User: Which surface of this HTH arsR-type domain-containing protein does the antibody Fv cover?

Target: MDLLEIFKALSNPTRLQILKGLKDPAKNFPPQDEGDVHTVGVCVSSIQEGIGLSQSTVSGYLATLQRVGLVEVRRIGQWTYYKRNEATISALAEIIGKDL

Starting Fv: VH: QVQLVQSGAEVKKPGASVKVSCKASGYTFTYYLIHWVRQAPGQGLEWMGRIGQEEGQAKYAPRLQDRVTMTRDTSTSTVYMELSSLRSEDTAVYYCARQEELTFDYWGQGTTVTVSS VL: DVVMTQSPLSLPVTLGQPASISCKSSQSLLNSNGDSNLNWFQQRPGQSPRRLIYEASNRDSGVPDRFSGSGSGTDFTLKISRVEAEDVGVYYCMQYYYSRATFGQGTRLEIK

Computed backbone of the complex, before any changes:
């Protein structure tokens, strides 16, 4: 875990908003036609609609979060899904509470 | 506290355009989408569209998409709705509303637009 | 688009008596959490709409507990246990679970 890179990834209000929305996708994003949000995650188009940004901007923000391990990506056919990496987030919470 | 304050009433002739403003305060403007909803006299609520504030990307109701434009100015925390080629049936009160999650939590006071010859 | 259908459209009520308003959606509003994304708004005469209920049954902050929402999927009800004079106005159900917000026709509540 690269703690500094995680903080850099979180230091954008929209990336933080996306990550918070992924904690409860049913409250934040419209329904998706394929894939259960709790098992595979939320497709890019649903995130795009819920946040109100272009696809290229949302994809860039998601790539930043994925690179530091805060979200996981799954590709199923032509669809790309993202969900929170709860292991990483739990580990981060322990580090903040114990070492910082 | 969250406030949405709209511009004053407008009287227009058919074929003109109107631009209504909605100034937001009490929250971080770029975190929330703003919707526009109108209400003709004695009628119900009609959704017109919404705009995201970070990029200004808008989505419009199909019935209106050829005539409506939504913009924003992040430096003044203000959203604008412009409706062109006005007709008498565009006479309505126009509301802005803030989206939170999948619902609207705060509404502006409304702006009356009257289109008459 | 999701069609929202309210009944009745006009609701005269005796002061202090209960009132009940029905809303039906043409598509299910049930989300993956098992909650329904159905909202109720109140519009008092000459005022802008005010949110009363979100997620079918959750009262918004500052809404009196005489207002309650129920239902799931496609069938929803707003109840007022004891109508007061300030409850006069029009009540709308609304969904924004699907990408375009749609409203019911409105129910005008009046004191007889």
């Amino acid at each position: 875990m690269d703690l500094l890179e995680i903080f850099k990834a979180l230091s954008n209000p929209t990336r933080l908003q996306i990550l918070k929305g992924l904690k409860d996708p049913a409250k934040n994003f419209p329904p998706q036609d394929e894939g259960d949000v709790h098992t595979v995650g939320v497709c890019v188009s649903s995130i795009q609609e819920g946040i109100g940004l272009s696809q290229s901007t949302v994809s860039g923000y998601l790539a930043t979060l994925q690179r530091v391990g805060l979200v996981e990506v799954r590709r199923i056919g032509q669809w790309t899904y993202y969900k929170r990496n709860e292991a990483t987030i739990s580990a981060l919470a322990e580090i903040i509470g114990k070492d910082l | 506290q969250v406030q949405l304050v709209q511009s004053g009433a407008e009287v227009k002739k058919p074929g003109a355009s109107v631009k209504v403003s909605c100034k937001a305060s009490g929250y971080t403007f770029t975190y929330y989408l703003i919707h526009w909803v109108r209400q003709a006299p004695g009628q119900g609520l009609e959704w017109m569209g919404r705009i995201g504030q970070e990029e200004g990307q808008a989505k419009y109701a199909p019935r209106l998409q050829d005539r409506v434009t939504m913009t924003r100015d992040t430096s003044t925390s203000t959203v604008y709705m412009e409706l062109s080629s006005l007709r008498s049936e565009d006479t309505a009160v126009y509301y802005c509303a803030r989206q939170e999650e999948l619902t609207f939590d705060y509404w502006g006071q409304g702006t009356t637009v009257t289109v008459s010859s | 688009d999701v069609v929202m259908t309210q009944s009745p459209l006009s609701l005269p009520v005796t002061l202090g008596q209960p009132a009940s308003i029905s809303c039906k959606s043409s598509q299910s509003l049930l989300n993956s959490n098992g909650d329904s994304n159905l909202n109720w708004f109140q519009q008092r005469p000459g005022q802008s709409p005010r949110r009363l209920i979100y997620e079918a049954s959750n009262r918004d902050s500052g809404v009196p507990d005489r207002f309650s929402g129920s239902g799931s999927g496609t069938d929803f009800t707003l109840k007022i246990s004891r109508v007061e004079a300030e409850d006069v106005g029009v009540y709308y159900c609304m969904q924004y679970y699907y990408s375009r917000a749609t409203f019911g026709q409105g129910t005008r509540l009046e004191i007889k």

Advisor: It covers helical patches around Pro13, Lys27, Glu49 and Tyr61, along with loops bearing Pro31, His38 and Leu53. Target residues have no prefix, while H: and L: mark the binder's heavy and light chains, each numbered sequentially. All structures and binding effects here are computed, not measured.

User: Summarise what H:Tyr31Ile/L:Glu55Gln does to binding.

Advisor: Predicted binding is enhanced, and this mutant becomes the baseline. H:Ile31 still rests on Pro13 but loses the backbone hydrogen bond to Gln17. L:Gln55 lies against Lys27 without the former salt bridge, and H:Glu54 gains packing on Tyr61. These contacts do not clearly explain the gain.

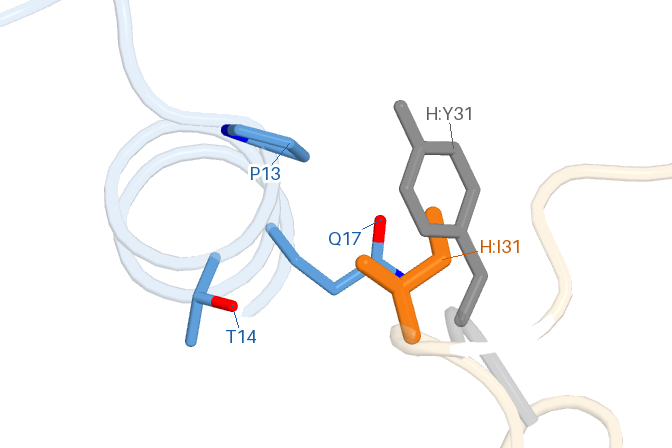
H:Tyr31Ile near Pro13, Thr14 and Gln17, with the old side chain gray, the new one orange and target residues blue. These views use one predicted model apiece and draw its polar contacts as dashes; the text goes by what most predictions agree on, which may be fewer bonds.

User: Does L:Ser32Arg/L:Asn37Leu weaken or strengthen the grip?

Advisor: It greatly weakens the predicted grip. L:Arg32 trades serine's hydrogen bonds with His38 for a salt bridge to Asp36, while L:Gln55 leaves Lys27. L:Leu37, like the asparagine, only grazes Ala26. The new charge pair apparently cannot offset the other changes.

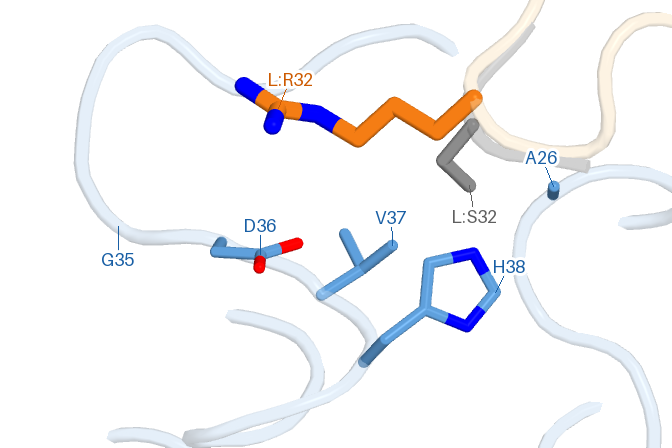
L:Ser32Arg near Asp36 and His38.

User: Sort H:Gly52Lys/L:Ser99Phe: stronger binder, weaker binder or no change?

Advisor: A much weaker binder, as modelled. The small original residues hardly reach the target. H:Lys52 now bonds with Gln48 and Glu49, and L:Phe99 meets Phe29, Pro30, Glu49 and Gly50. The Fv sits differently, suggesting that the original arrangement cannot house this bulk.

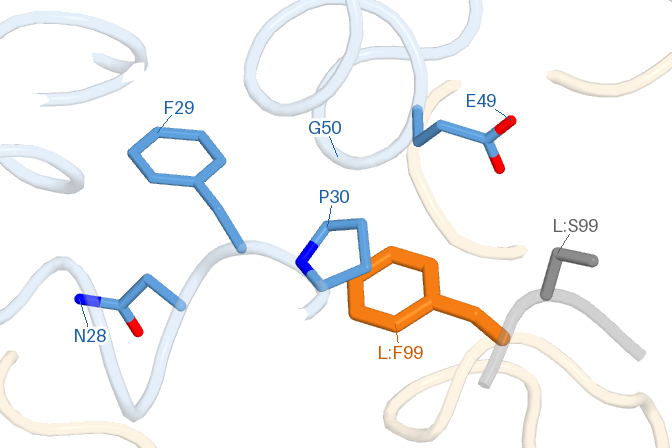
L:Ser99Phe near Phe29, Pro30, Glu49 and Gly50.

User: What consequence does H:Glu54Tyr/L:Tyr97Leu have?

Advisor: Binding is predicted to become far weaker, with no reliable placement of the Fv. In the baseline, H:Glu54 hydrogen-bonds to Thr14 and Tyr61, and L:Tyr97 covers Pro30 and Pro31. Disturbing either patch could be responsible.

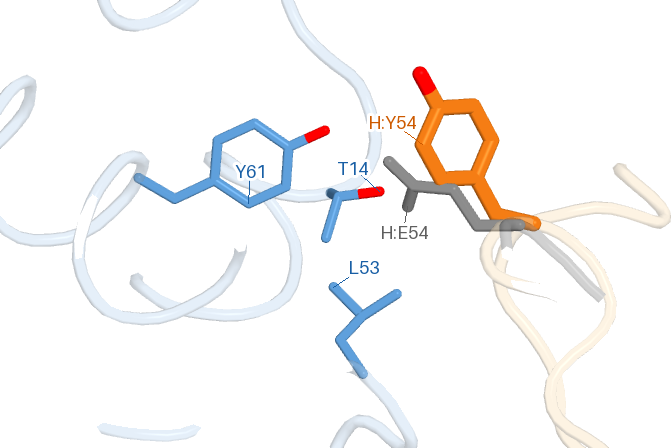
H:Glu54Tyr overlaid on the baseline pose, near Thr14, Leu53 and Tyr61.

User: Summarise the effect of H:Leu33Ile/L:Ser32Gln.

Advisor: Enhanced binding is predicted, so both replacements join the baseline. H:Ile33, branched nearer its backbone, adds Ile51 to leucine's contact with Gly52. The longer L:Gln32 exchanges the His38 bonds for hydrogen bonds to the backbone of Gly35 and Val37. Elsewhere, H:Glu101 gains a salt bridge to Lys27 as H:Leu102 leaves it, and L:Asn31 bonds to the Ala26 backbone. Neither replacement can be credited alone.

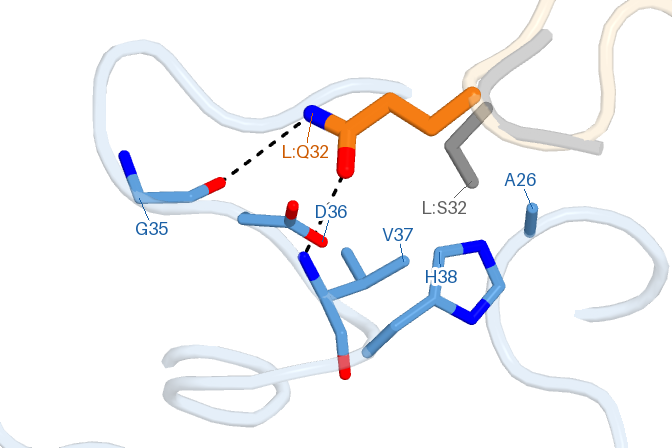
L:Ser32Gln near Gly35, Val37 and His38.

User: Does H:Glu54Phe/H:Glu101Gln loosen or tighten the grip?

Advisor: It loosens the modelled grip. H:Phe54 still lies against Leu53 and Tyr61, but its ring cannot supply glutamate's hydrogen bonds. H:Gln101 gives up the Lys27 salt bridge and bonds to Asn28. Either polar loss may matter.

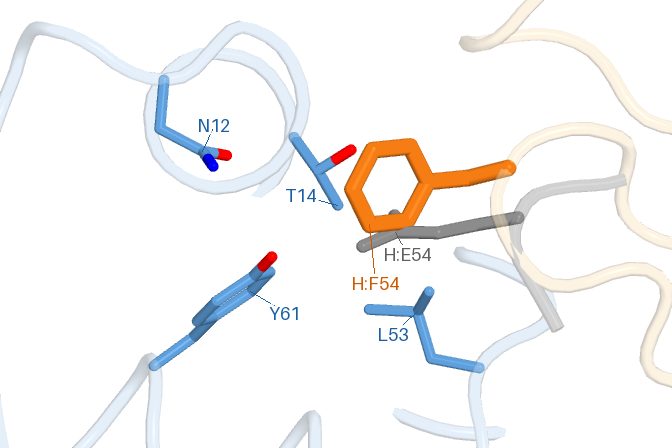
H:Glu54Phe near Thr14, Leu53 and Tyr61.

User: Is H:Lys59His/L:Tyr97Lys stronger, weaker or unchanged?

Advisor: Far weaker, by prediction. The shorter, mostly neutral H:His59 loses the salt bridge to Glu49, and the bridge from H:Arg50 goes too. L:Lys97 still touches Pro31, though without an aromatic face. Depriving Glu49 of both partners is a plausible cause.

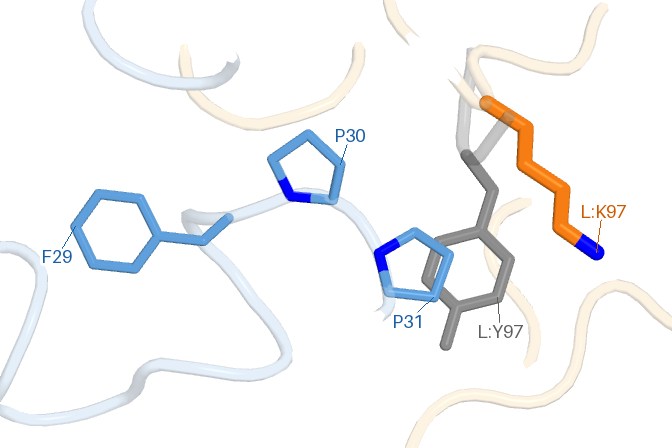
L:Tyr97Lys near Phe29, Pro30 and Pro31.

User: What happens to binding with L:Tyr97Asp/L:Tyr98Trp?

Advisor: Computed binding becomes much weaker. Both tyrosines rest on Pro31 in the baseline, whereas L:Asp97 finds no lasting partner and L:Trp98 shifts to Asn28, Phe29, Pro30 and Gly50. H:Ile33 and H:Arg50 also lose their contacts, so the disruption extends to the heavy chain.

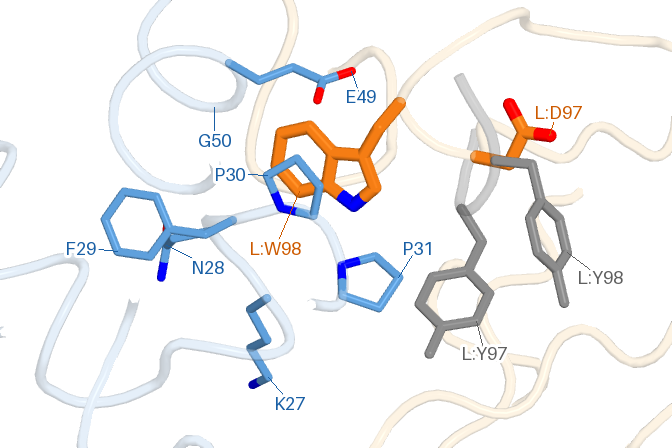
L:Tyr97Asp/L:Tyr98Trp near Phe29, Pro30 and Pro31, with the baseline binder overlaid on the new pose.

User: Summarise the consequence of H:Ile33Tyr/H:Leu102Trp.

Advisor: Sharply reduced binding is expected, and the complex has no dependable structure. H:Ile33 normally fits against Ile51 and Gly52, and H:Leu102 against Asn28, Phe29 and Pro30. Large rings may overfill one or both sites.

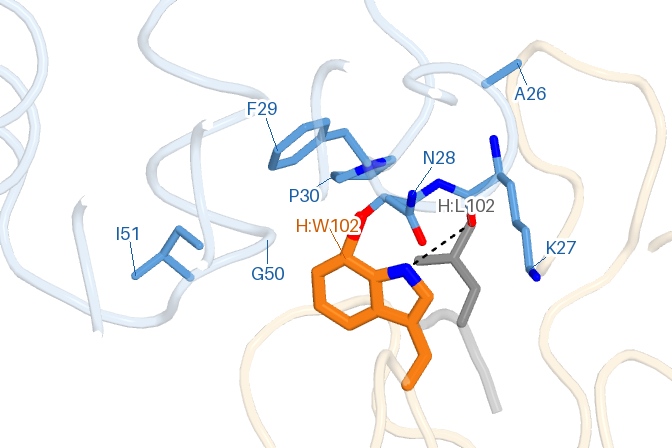
H:Leu102Trp near Asn28, Phe29 and Pro30.

User: Does H:Gly52Asn/H:Glu54Asp weaken or strengthen the hold?

Advisor: It weakens the predicted hold. H:Asn52 reaches Leu53 and the Ile51 backbone, which glycine does not. The shorter H:Asp54 keeps Thr14 but loses Tyr61, and H:Glu55 loses its bonds to Ser54. Reach may matter even when charge is conserved.

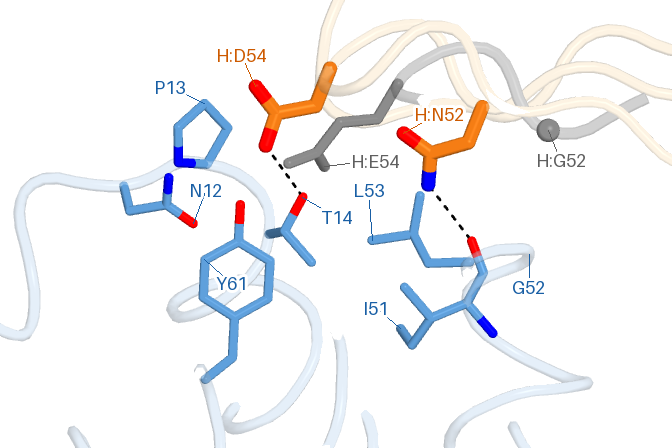
H:Gly52Asn/H:Glu54Asp near Thr14, Ile51, Leu53 and Tyr61.

User: Classify L:Gln32Ser/L:Ser99Val as stronger, weaker or unchanged.

Advisor: A weaker binder is predicted. L:Ser32 returns to His38, abandoning Gly35 and Val37, and L:Asn31 loses its Ala26 hydrogen bond. L:Val99 presses on Glu49, which serine only brushes. This fits a preference for L:Gln32, although valine may share the blame.

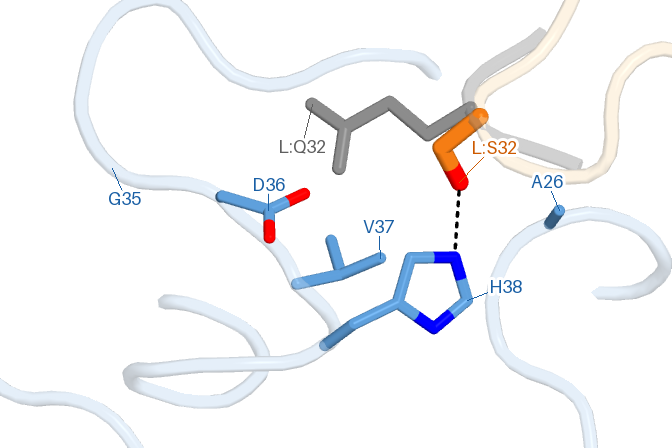
L:Gln32Ser near Gly35, Val37 and His38.

User: How does L:Gln32Thr/L:Tyr96Ala affect binding?

Advisor: Modelled binding becomes weaker. Like serine, L:Thr32 bonds to His38 and seems too short for glutamine's backbone partners. L:Ala96 removes a ring that only skims Glu49 but might support the binder's own loops.

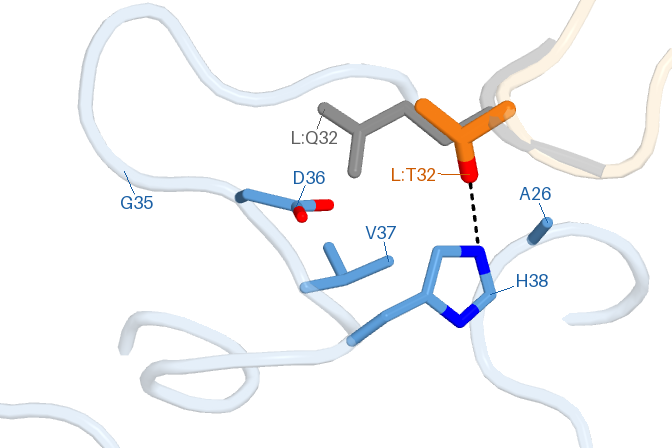
L:Gln32Thr near Gly35, Val37 and His38.

User: Summarise the result of H:Arg50His/H:Glu55Val.

Advisor: Predicted binding is greatly reduced. H:His50 loses the Glu49 salt bridge. H:Val55 still touches Thr57 but has no side-chain oxygens to maintain the hydrogen bonds to Ser54 and Thr57. H:Glu54 also slips off Leu53.

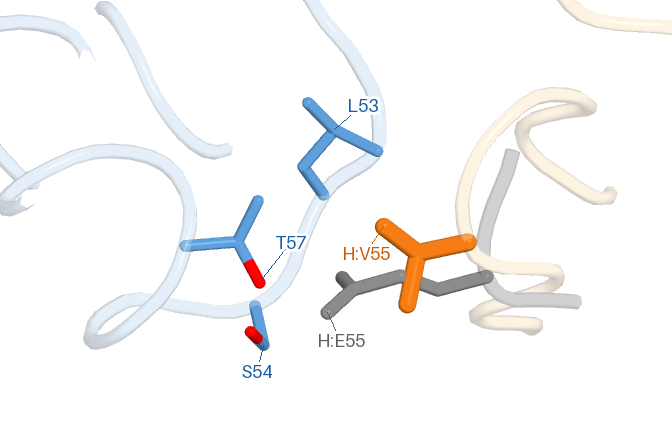
H:Glu55Val near Leu53, Ser54 and Thr57.

User: Does H:Glu54His/H:Gln57Leu weaken or strengthen the grip?

Advisor: Neither: the predicted grip is essentially unchanged, and the baseline stays. H:His54 loses Thr14 but retains the Leu53 contact and Tyr61 hydrogen bond. H:Leu57 keeps Leu53 while letting go of Ser54. Bonding to Tyr61 may therefore count for more than negative charge.

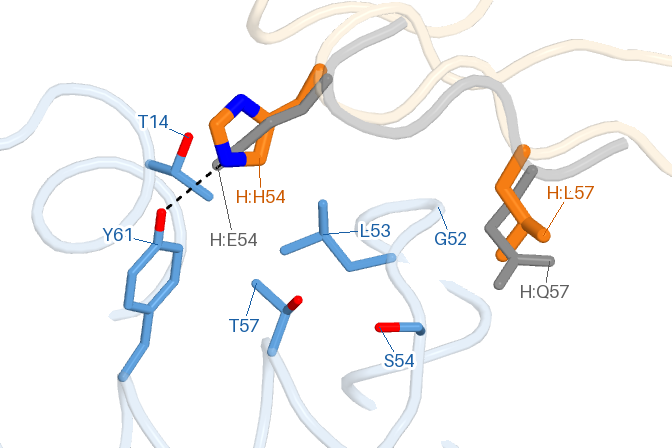
H:Glu54His/H:Gln57Leu near Thr14, Leu53, Ser54 and Tyr61.

User: Where does L:Asn31Leu/L:Ser99Pro fall: stronger, weaker or unchanged?

Advisor: Weaker, as computed. L:Leu31 touches Ala26 and Lys27 but lacks the amide that bonds to the Ala26 backbone, and nearby L:Asn33 loses its bonds to Asp24 and His38. Closer contact between L:Pro99 and Glu49 apparently does not compensate.

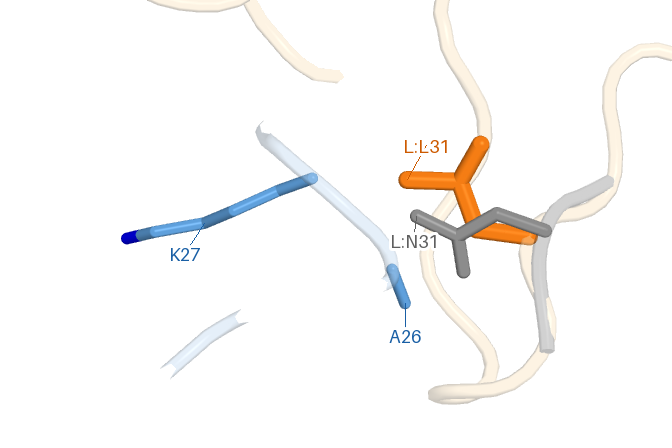
L:Asn31Leu near Ala26 and Lys27.

User: What consequence does H:Arg50His/H:Glu55Arg have?

Advisor: Binding is expected to become far weaker, and the new contacts are too uncertain to describe. The mutant removes an arginine that pairs with Glu49 and puts a long cation where glutamate accepts hydrogen bonds from Ser54 and Thr57. Both could be costly.

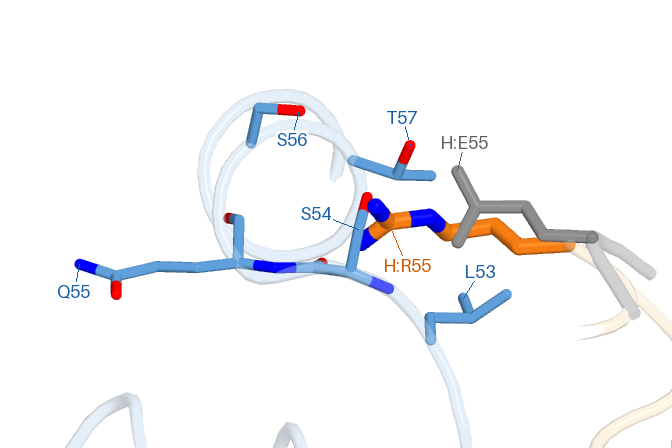
H:Glu55Arg overlaid on the baseline pose, near Ser54 and Thr57.

User: Summarise the effect of H:Glu54Arg/H:Glu55Gln.

Advisor: Greatly reduced binding is predicted, without a trustworthy arrangement of the complex. The baseline's two glutamates bond to Thr14, Tyr61, Ser54 and Thr57. A bulky cation beside a neutral amide probably cannot sustain that network.

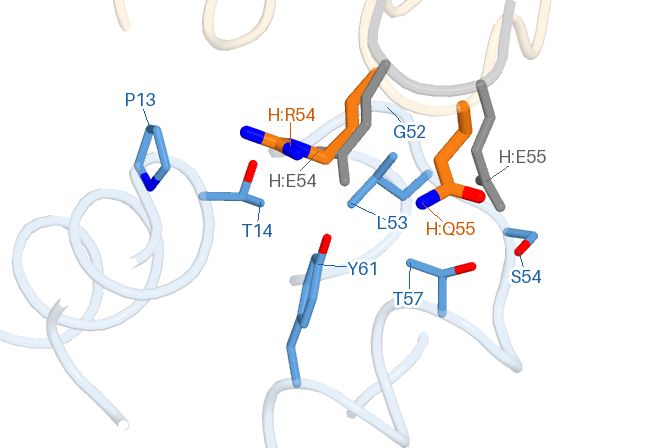
H:Glu54Arg/H:Glu55Gln overlaid on the baseline pose, near Thr14, Ser54, Thr57 and Tyr61.

User: Does H:Glu54Met/L:Gln32Trp loosen or tighten the hold?

Advisor: It greatly loosens the predicted hold and leaves the Fv's position uncertain. Methionine is a poor substitute for glutamate's bonds to Thr14 and Tyr61, and tryptophan may fit badly where glutamine meets Gly35 and Val37.

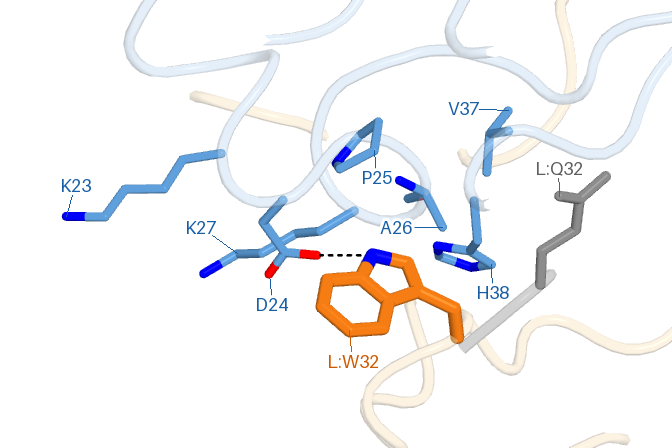
L:Gln32Trp near Ala26, Val37 and His38.

User: Which design is best overall?

Advisor: The one carrying H:Tyr31Ile/H:Leu33Ile/L:Ser32Gln/L:Glu55Gln. It is predicted to bind far better than the starting Fv, with a confidently modelled interface.

Final Fv: VH: QVQLVQSGAEVKKPGASVKVSCKASGYTFTIYIIHWVRQAPGQGLEWMGRIGQEEGQAKYAPRLQDRVTMTRDTSTSTVYMELSSLRSEDTAVYYCARQEELTFDYWGQGTTVTVSS VL: DVVMTQSPLSLPVTLGQPASISCKSSQSLLNQNGDSNLNWFQQRPGQSPRRLIYQASNRDSGVPDRFSGSGSGTDFTLKISRVEAEDVGVYYCMQYYYSRATFGQGTRLEIK

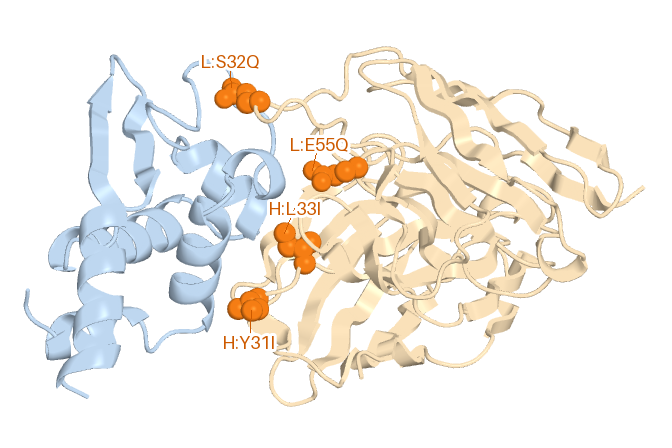
The final complex, with the target pale blue, the binder pale orange and side chains that differ from the start as orange spheres.

User: What does this target want from a binder?

Advisor: The predictions favor positive H:Arg50 and H:Lys59 facing Glu49, and negative H:Glu101 facing Lys27. They also favor hydrogen-bonding side chains with enough reach: H:Glu55 for Ser54 and Thr57, H:Glu54 (or possibly histidine) for Tyr61, and L:Gln32 for the Gly35 and Val37 backbone, flanked by L:Asn31 and L:Asn33.

For packing, they favor medium aliphatic residues, with H:Ile31 on Pro13, H:Ile33 on Ile51 and H:Leu102 on Phe29, plus the rings of L:Tyr97 and L:Tyr98 on Pro31.

Because the replacements come in pairs, individual preferences remain inferences. On that evidence, avoid stripping Glu49 of its partners, trading the main hydrogen bonds for hydrophobic contact, or adding bulk at H:Gly52, L:Ser99, H:Ile33 and H:Leu102.